# Designing a miniprotein against a DUF5678 domain

How does a small helical protein grip a surface that is both greasy and polar? The target, a DUF5678 domain-containing protein from Methanosarcinales, presents aromatic rings that need covering, charged side chains that need partners or water, and a strand whose backbone offers hydrogen bonds.

Target sequence: MMDIRELYRRYGSGHIACIDDTVVAHDKTFKKVFETVKENGLLGNKHLIFRFIPPEESVCVYQLCS

Starting binder, 87 residues: SEEELFRAALNAENYPTAILALMVELGEDVDEEEVMYNPEVLIRKGAELLRKHPELIKIVKRILEEAKKEGREDWVRVLEKVLKEAN

A model of the two together, with the target as the first chain:
């Protein structure tokens, strides 16, 4: 699983969907990420993970809540 | 379908994202930033979702059982509160 700081550097804050280590969707909104995954028929994939990339100032706080 | 929604929610990294998946699938318009950072708001909005869509209660209970098996204590605490408040 990729490090959250590396993901922030690559994609900025927002949401991503990954299959294994491959990012298949990213957007500022979860709605767009979810819709993209659904449209591509990926919702049933057992290797799918939805991840949240918090804004830089919130990254530590959010990780404690998870 | 119910199974796809269950798997999508369970495939979320954390419980706020799991609940967002349920909301988006049902076409609910939600302030994502508010729910991602405010557990009390997330619980209230989650309970509202279940009251509007009672068919989700079975799915949420299944997610709760998987969270218990996997030792996701924060998921268990939040999902139990969502179910209680929806009731």
């Amino acid at each position: 699983m990729m490090d959250i700081r590396e993901l922030y550097r690559r994609y900025g804050s927002g949401h991503i969907a990954c299959i294994d280590d491959t990012v298949v969707a990213h957007d500022k909104t979860f709605k767009k990420v979810f819709e993209t995954v659904k449209e591509n028929g990926l919702l049933g994939n057992k290797h799918l993970i939805f991840r949240f990339i918090p804004p830089e100032e919130s990254v530590c706080v959010y990780q404690l809540c998870s | 379908s119910e199974e796809e929604l269950f798997r999508a929610a369970l495939n979320a990294e954390n419980y706020p994202t799991a609940i967002l998946a349920l909301m988006v699938e049902l076409g609910e318009d939600v302030d994502e930033e508010e729910v991602m950072y405010n557990p009390e708001v997330l619980i209230r909005k989650g309970a509202e979702l279940l009251r509007k869509h009672p068919e989700l209660i079975k799915i949420v209970k299944r997610i709760l059982e998987e969270a218990k098996k996997e030792g996701r204590e924060d998921w268990v605490r939040v999902l139990e509160k969502v179910l209680k408040e929806a009731n």

The structures and binding effects here are computed, and none has been measured. Every change is in the binder, and each mutant is built on and compared with the incumbent, the best design so far.

## The aromatic surface and the strand edge

Binder L20 lies against target F30, and Y37 against target F52, P55 and S58. What does L20K/Y37F do?

Prediction: The mutant comes out behind, with no reliable placement on the target. Lysine may be a poor cover for an aromatic ring, though the missing tyrosine hydroxyl could also matter.

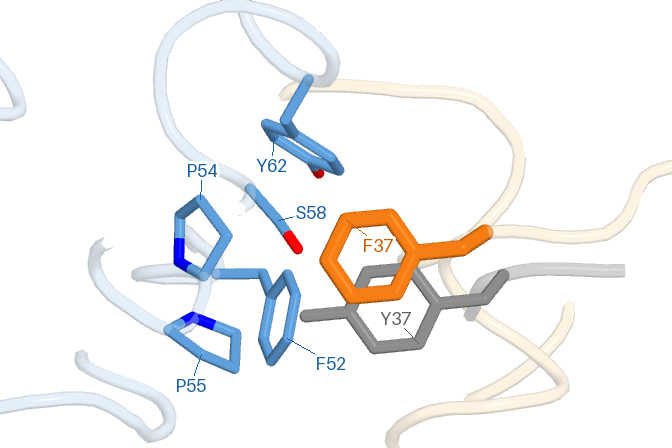
Y37F near target F52, P55 and S58, with the old side chain gray, the new one orange and target residues blue. Each close-up shows one of several predicted models, with close polar atoms joined by dashes; only those that persist from model to model count as bonds in the text.

Binder A8 grazes target F34, L43 and F50, while N11 touches target L48 and hydrogen-bonds to the backbone of N45 and L48. How does A8G/N11T fare?

Prediction: Affinity is expected to be lower. T11 packs on target L48 and F50 and keeps its backbone pairing with F50, but loses the side-chain hydrogen bonds, probably for lack of reach. Glycine may also loosen helix 1, and farther off, binder E25 loses its salt bridge to target K38.

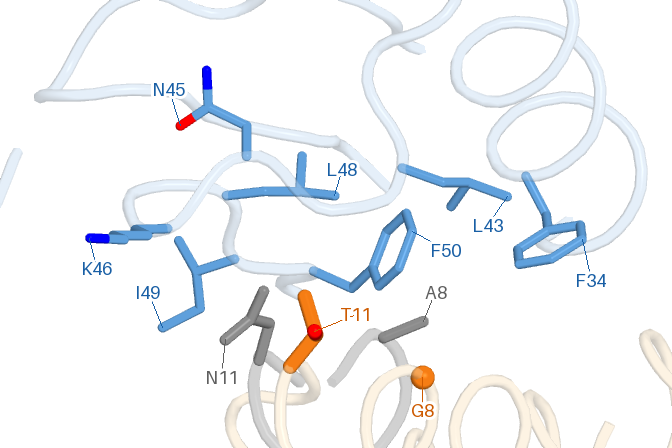
A8G and N11T beside target L43, N45, L48 and F50.

Binder R7 brushes target L43 and G44, and M36 rests on target H15 and F52. What follows from R7L/M36W?

Prediction: The pair is expected to hurt, and the binding arrangement becomes uncertain. A rigid tryptophan may not fit where flexible methionine does, although leucine could share the blame.

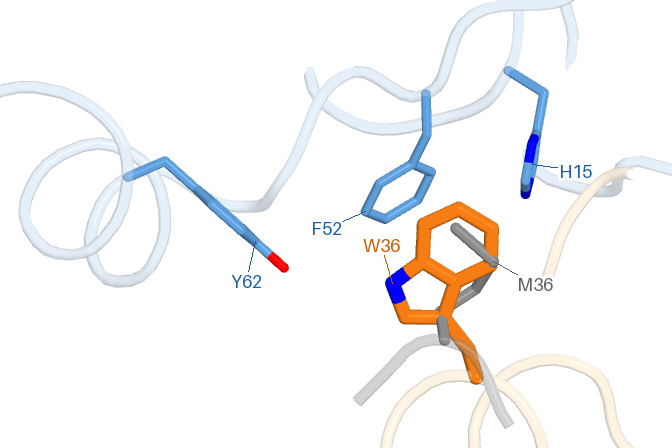
M36W beside target H15, F52 and Y62.

In helix 2, L20 meets target F30, while E25 lies on target F34 and forms a salt bridge with K38. What about L20A/E25K?

Prediction: This mutant falls far behind and has no dependable modelled complex. Alanine would cover less of the ring, and lysine would face a like charge. Either could contribute.

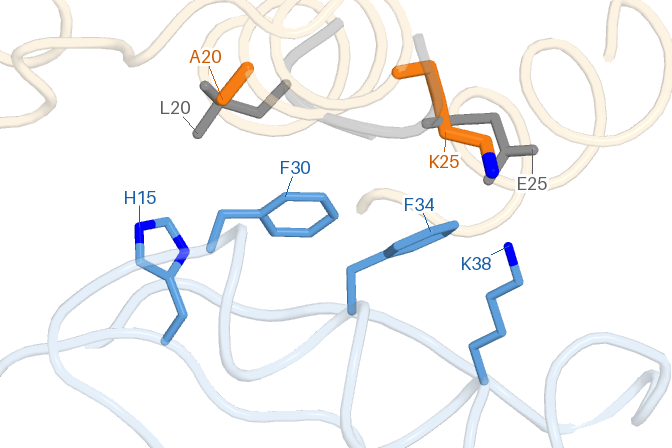
L20A and E25K with target F30, F34 and K38.

Binder T17, also in helix 2, touches target F30, and R7 only skims target L43 and G44. Where does R7Q/T17I land?

Prediction: It is predicted to boost binding and becomes the incumbent. Q7 settles against target G44, and I17 reaches both F30 and F52, although binder Y37 slips off F52. Trading a hydroxyl for more hydrocarbon plausibly suits these aromatic neighbors, but this pair alone cannot assign the credit.

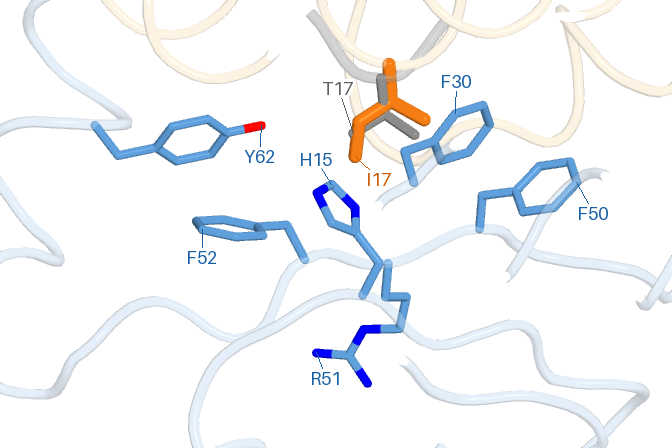
T17I among target F30, F50, R51 and F52.

Binder Y15 has no lasting target contact, whereas A21 sits against target F30 and F34. How does Y15F/A21F compare?

Prediction: Computed affinity is far lower, and no convincing pose emerges. A ring probably overfills the space alanine occupies, though removing the hydroxyl at 15 might affect the binder's own fold.

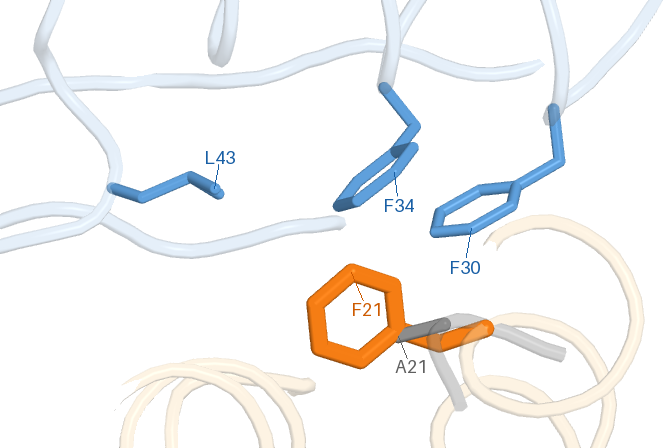
A21F facing target F30, F34 and L43.

In the incumbent, A8 touches target L43, and loop residue N14 hydrogen-bonds to target Y62. What comes of A8I/N14W?

Prediction: The two designs are about level. I8 adds packing on target F34, while W14 gives up the hydrogen bond and merely grazes F52. Binder E13 also loses its bond to the backbone of target F52. Gains and losses may cancel, and the incumbent stays.

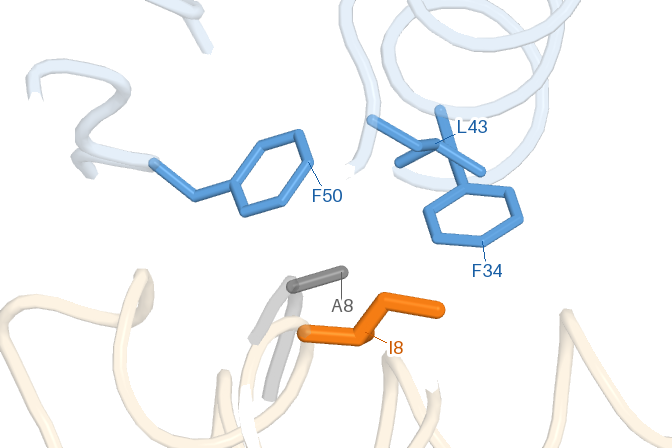
A8I beside target F34, L43 and F50.

Binder M36 nestles against target H15, F52 and Y62, and Y15 has no steady partner on the target. What is the effect of Y15K/M36F?

Prediction: The pair is expected to hurt badly, leaving the pose unresolved. Both aromatic replacements at 36 now belong to losing mutants, suggesting that the site suits a flexible chain. Lysine at 15 could also disturb the binder's fold.

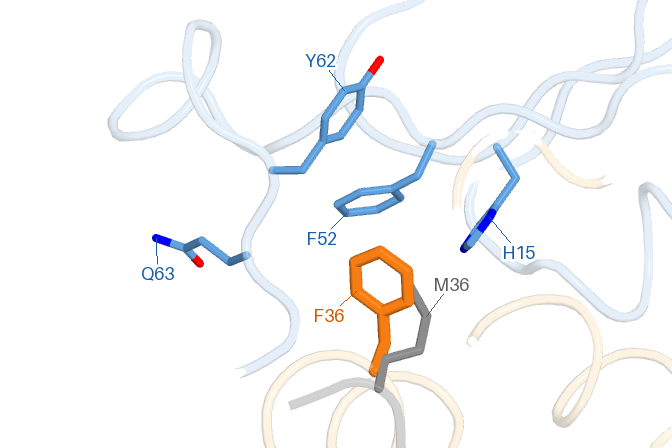
M36F with target H15, F52 and Y62.

## The rim and the helix 2 face

Binder E25 contacts target F34 and K38, while E66 in helix 5 makes no regular target contact. What happens with E25Y/E66Q?

Prediction: Modelled binding is essentially unchanged, so neither change is kept. Y25 still packs on target F34 but has no salt bridge, and Q66 remains uninvolved. The charge pair appears dispensable, at least when a large ring takes its place.

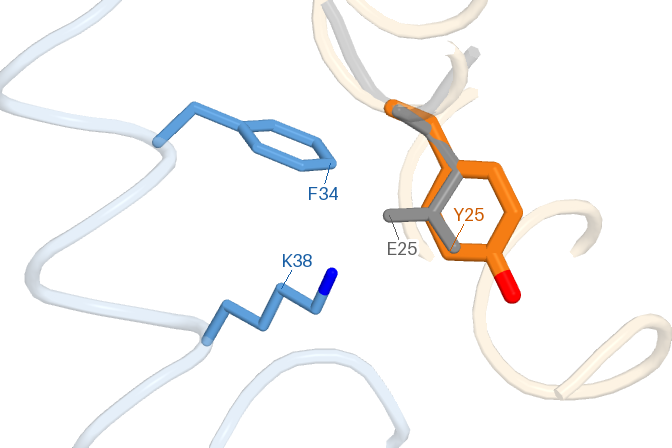
E25Y next to target F34 and K38.

Binder Q7 rests on target G44, and P39 in helix 4 has no consistent target contact. How does Q7R/P39E turn out?

Prediction: It roughly ties with the incumbent and is not carried forward. R7 also packs on target G44, E39 finds no partner, and binder Y37 returns to target F52. Since restoring arginine has no evident cost here, T17I is the likelier source of the earlier gain.

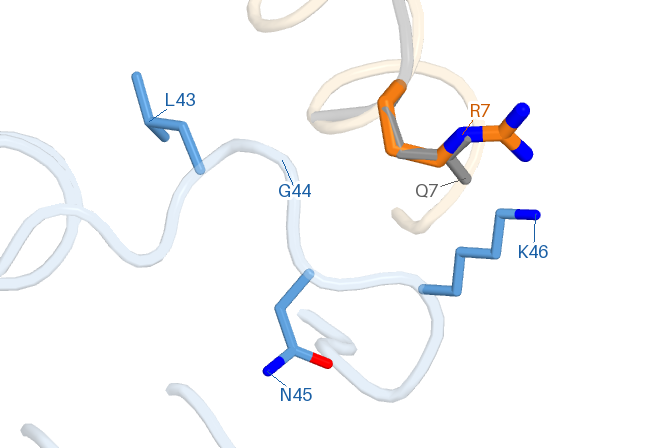
Q7R near target L43, G44, N45 and K46.

Loop residue A12 just reaches target F50, and L20 covers target F30. What do you expect from A12V/L20F?

Prediction: Binding is predicted to diminish sharply, with no trustworthy docked structure. Either larger side chain could crowd the interface. Lysine, alanine and phenylalanine at 20 have all appeared in losing pairs, which suggests that leucine's shape matters along with its greasiness.

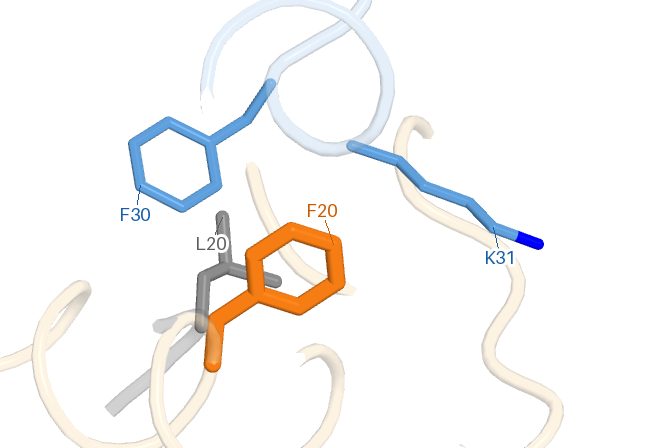
L20F beside target F30 and K31.

Binder I17 spans target F30 and F52, and V24 meets target F30, K31 and F34. I17V/V24L removes a carbon from one and adds a carbon to the other. What results?

Prediction: The mutant comes out far behind, and its position on the target is unclear. Valine may leave a gap at 17, or leucine may push helix 2 away. Apparently, keeping the same total bulk does not preserve the fit.

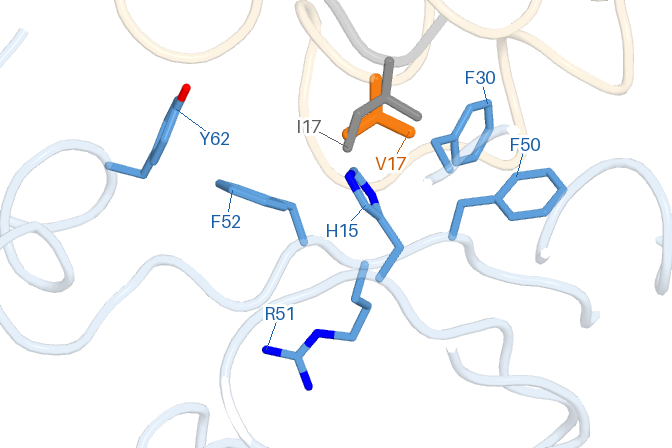
I17V among target F30, F50, R51 and F52.

## The polar contacts

Binder E32 in helix 3 lies along target T29 and F30 and hydrogen-bonds to the backbone of F30 and K31. E25 pairs with target K38 beside F34. How does E25H/E32D do?

Prediction: Expected affinity is lower. H25 stays on target F34 without the salt bridge. D32 keeps the bond to F30 and gains one to target H15, but loses the K31 bond and the packing. Because tyrosine was tolerated at 25, the shorter acid is the likelier cause, perhaps capping the start of the target helix less well.

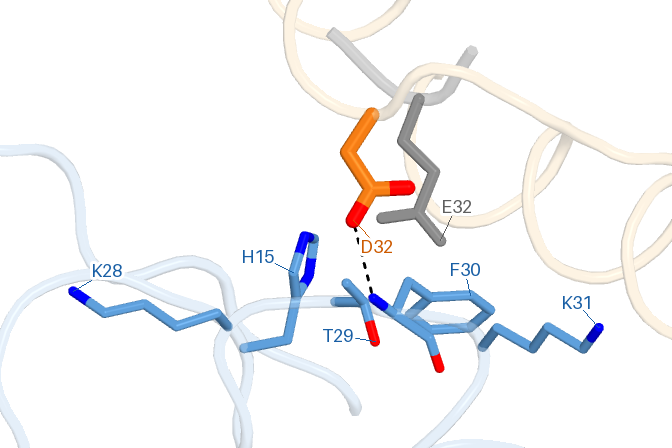
E32D near target H15, T29, F30 and K31.

Binder E13 pairs its backbone with target F50, forms a salt bridge with R51 and hydrogen-bonds to the backbone of F52. Y37 lightly touches target F52 and Y62. What does E13D/Y37R bring?

Prediction: It is expected to hurt greatly. D13 retains the pairing and salt bridge but misses target F52, and R37 makes no steady contact. The F52 bond also vanished in A8I/N14W without a net penalty, so its loss may not explain the whole drop. Arginine may be ill suited to this aromatic patch.

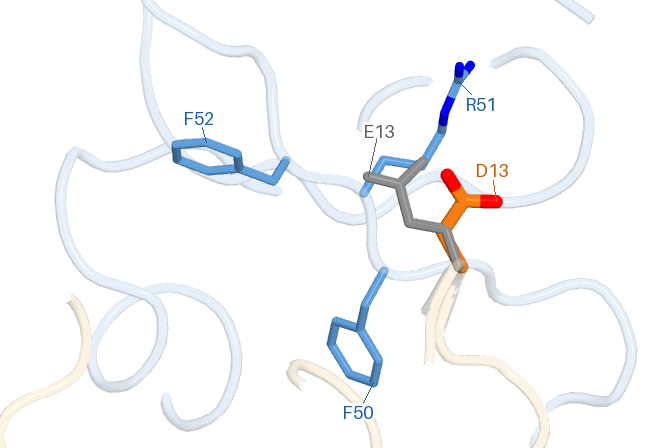
E13D alongside target F50, R51 and F52.

Binder E4 skims target L43 and G44, while N11 hydrogen-bonds to the backbone of target N45 and packs on L48. Where does E4Q/N11R stand?

Prediction: It trails the incumbent. Q4 only grazes target L43, and R11 moves its hydrogen bond to the backbone of K46, packing on K46 and L48. Binder Q7 loses target G44. As with threonine, the N45 bond is gone, hinting that asparagine's length suits this loop.

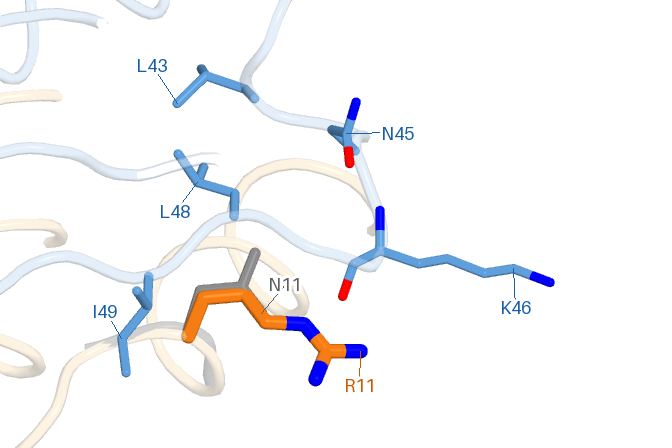
N11R beside target N45, K46 and L48.

## Close packing and outlying positions

Binder A21 presses its methyl group against target F30 and F34, and E4 is barely in reach of target L43 and G44. What is the result of E4R/A21G?

Prediction: The pair is predicted to diminish binding. R4 gains packing on target L43, but G21 hardly reaches either ring. Glycine probably leaves a cavity and weakens the helix. Together with the phenylalanine mutant, this points to an alanine-sized space.

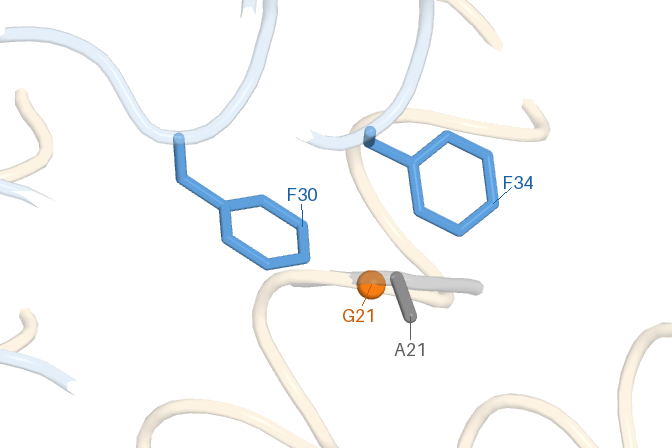
A21G facing target F30 and F34.

Neither P39 nor L42, both in the binder's helix 4, touches the target consistently. What does P39E/L42A do?

Prediction: This mutant comes out ahead and becomes the incumbent. Neither new residue makes a steady target contact, so the contacts do not explain the gain. An effect on the binder's own shape is possible. P39E was part of an earlier tie, which hints at L42A, but that change is never tested alone.

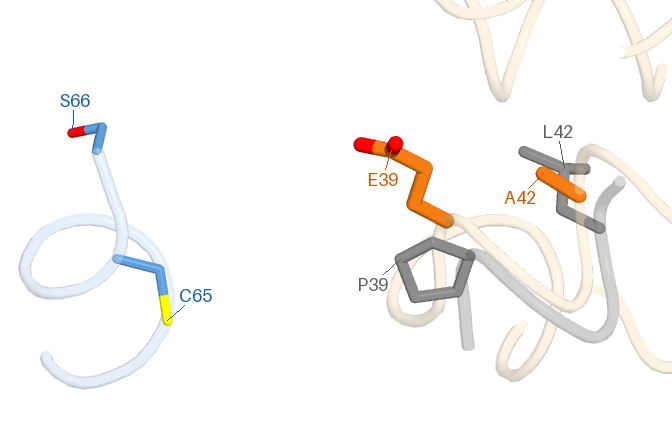
P39E and L42A with target C65 and S66.

## What this target wants

The best design overall carries R7Q, T17I, P39E and L42A. It comes out far ahead of the start in the prediction, and its interface is modelled with confidence.

Final binder: SEEELFQAALNAENYPIAILALMVELGEDVDEEEVMYNEEVAIRKGAELLRKHPELIKIVKRILEEAKKEGREDWVRVLEKVLKEAN

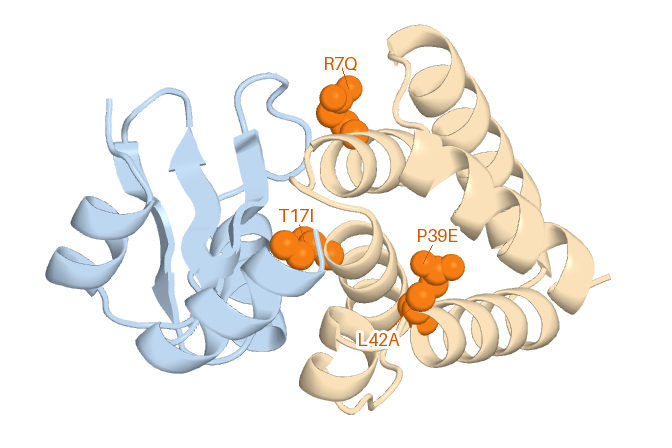
The whole final complex, with the target pale blue, the binder pale orange and side chains that differ from the start as orange spheres.

The predictions favor a closely fitted aliphatic face on helix 2, with I17, L20, A21 and V24 covering target F30 and its neighbors, notably F34. Beside it, they favor flexible M36 against target H15 and F52, and Y37 on F52. Because changes came in pairs, these individual preferences are inferences.

Among polar groups, reach seems to matter. Binder N11 bonds to the backbone of target N45 and L48, E13 engages R51 and the backbone of F52, and E32 caps the helix at F30 and K31. The backbones of N11 and E13 also pair with target F50. Binder positions 7, 8, 14 and 25 appear more forgiving, and E39 with A42 is favored for reasons the contacts leave open.

The predictions argue against aromatic rings at binder positions 20, 21 and 36, glycine at 8 or 21, shorter acids at 13 and 32, and positive charge at 11, 20, 25 or 37. On the helix 2 face, avoid both adding and removing bulk from the favored side chains.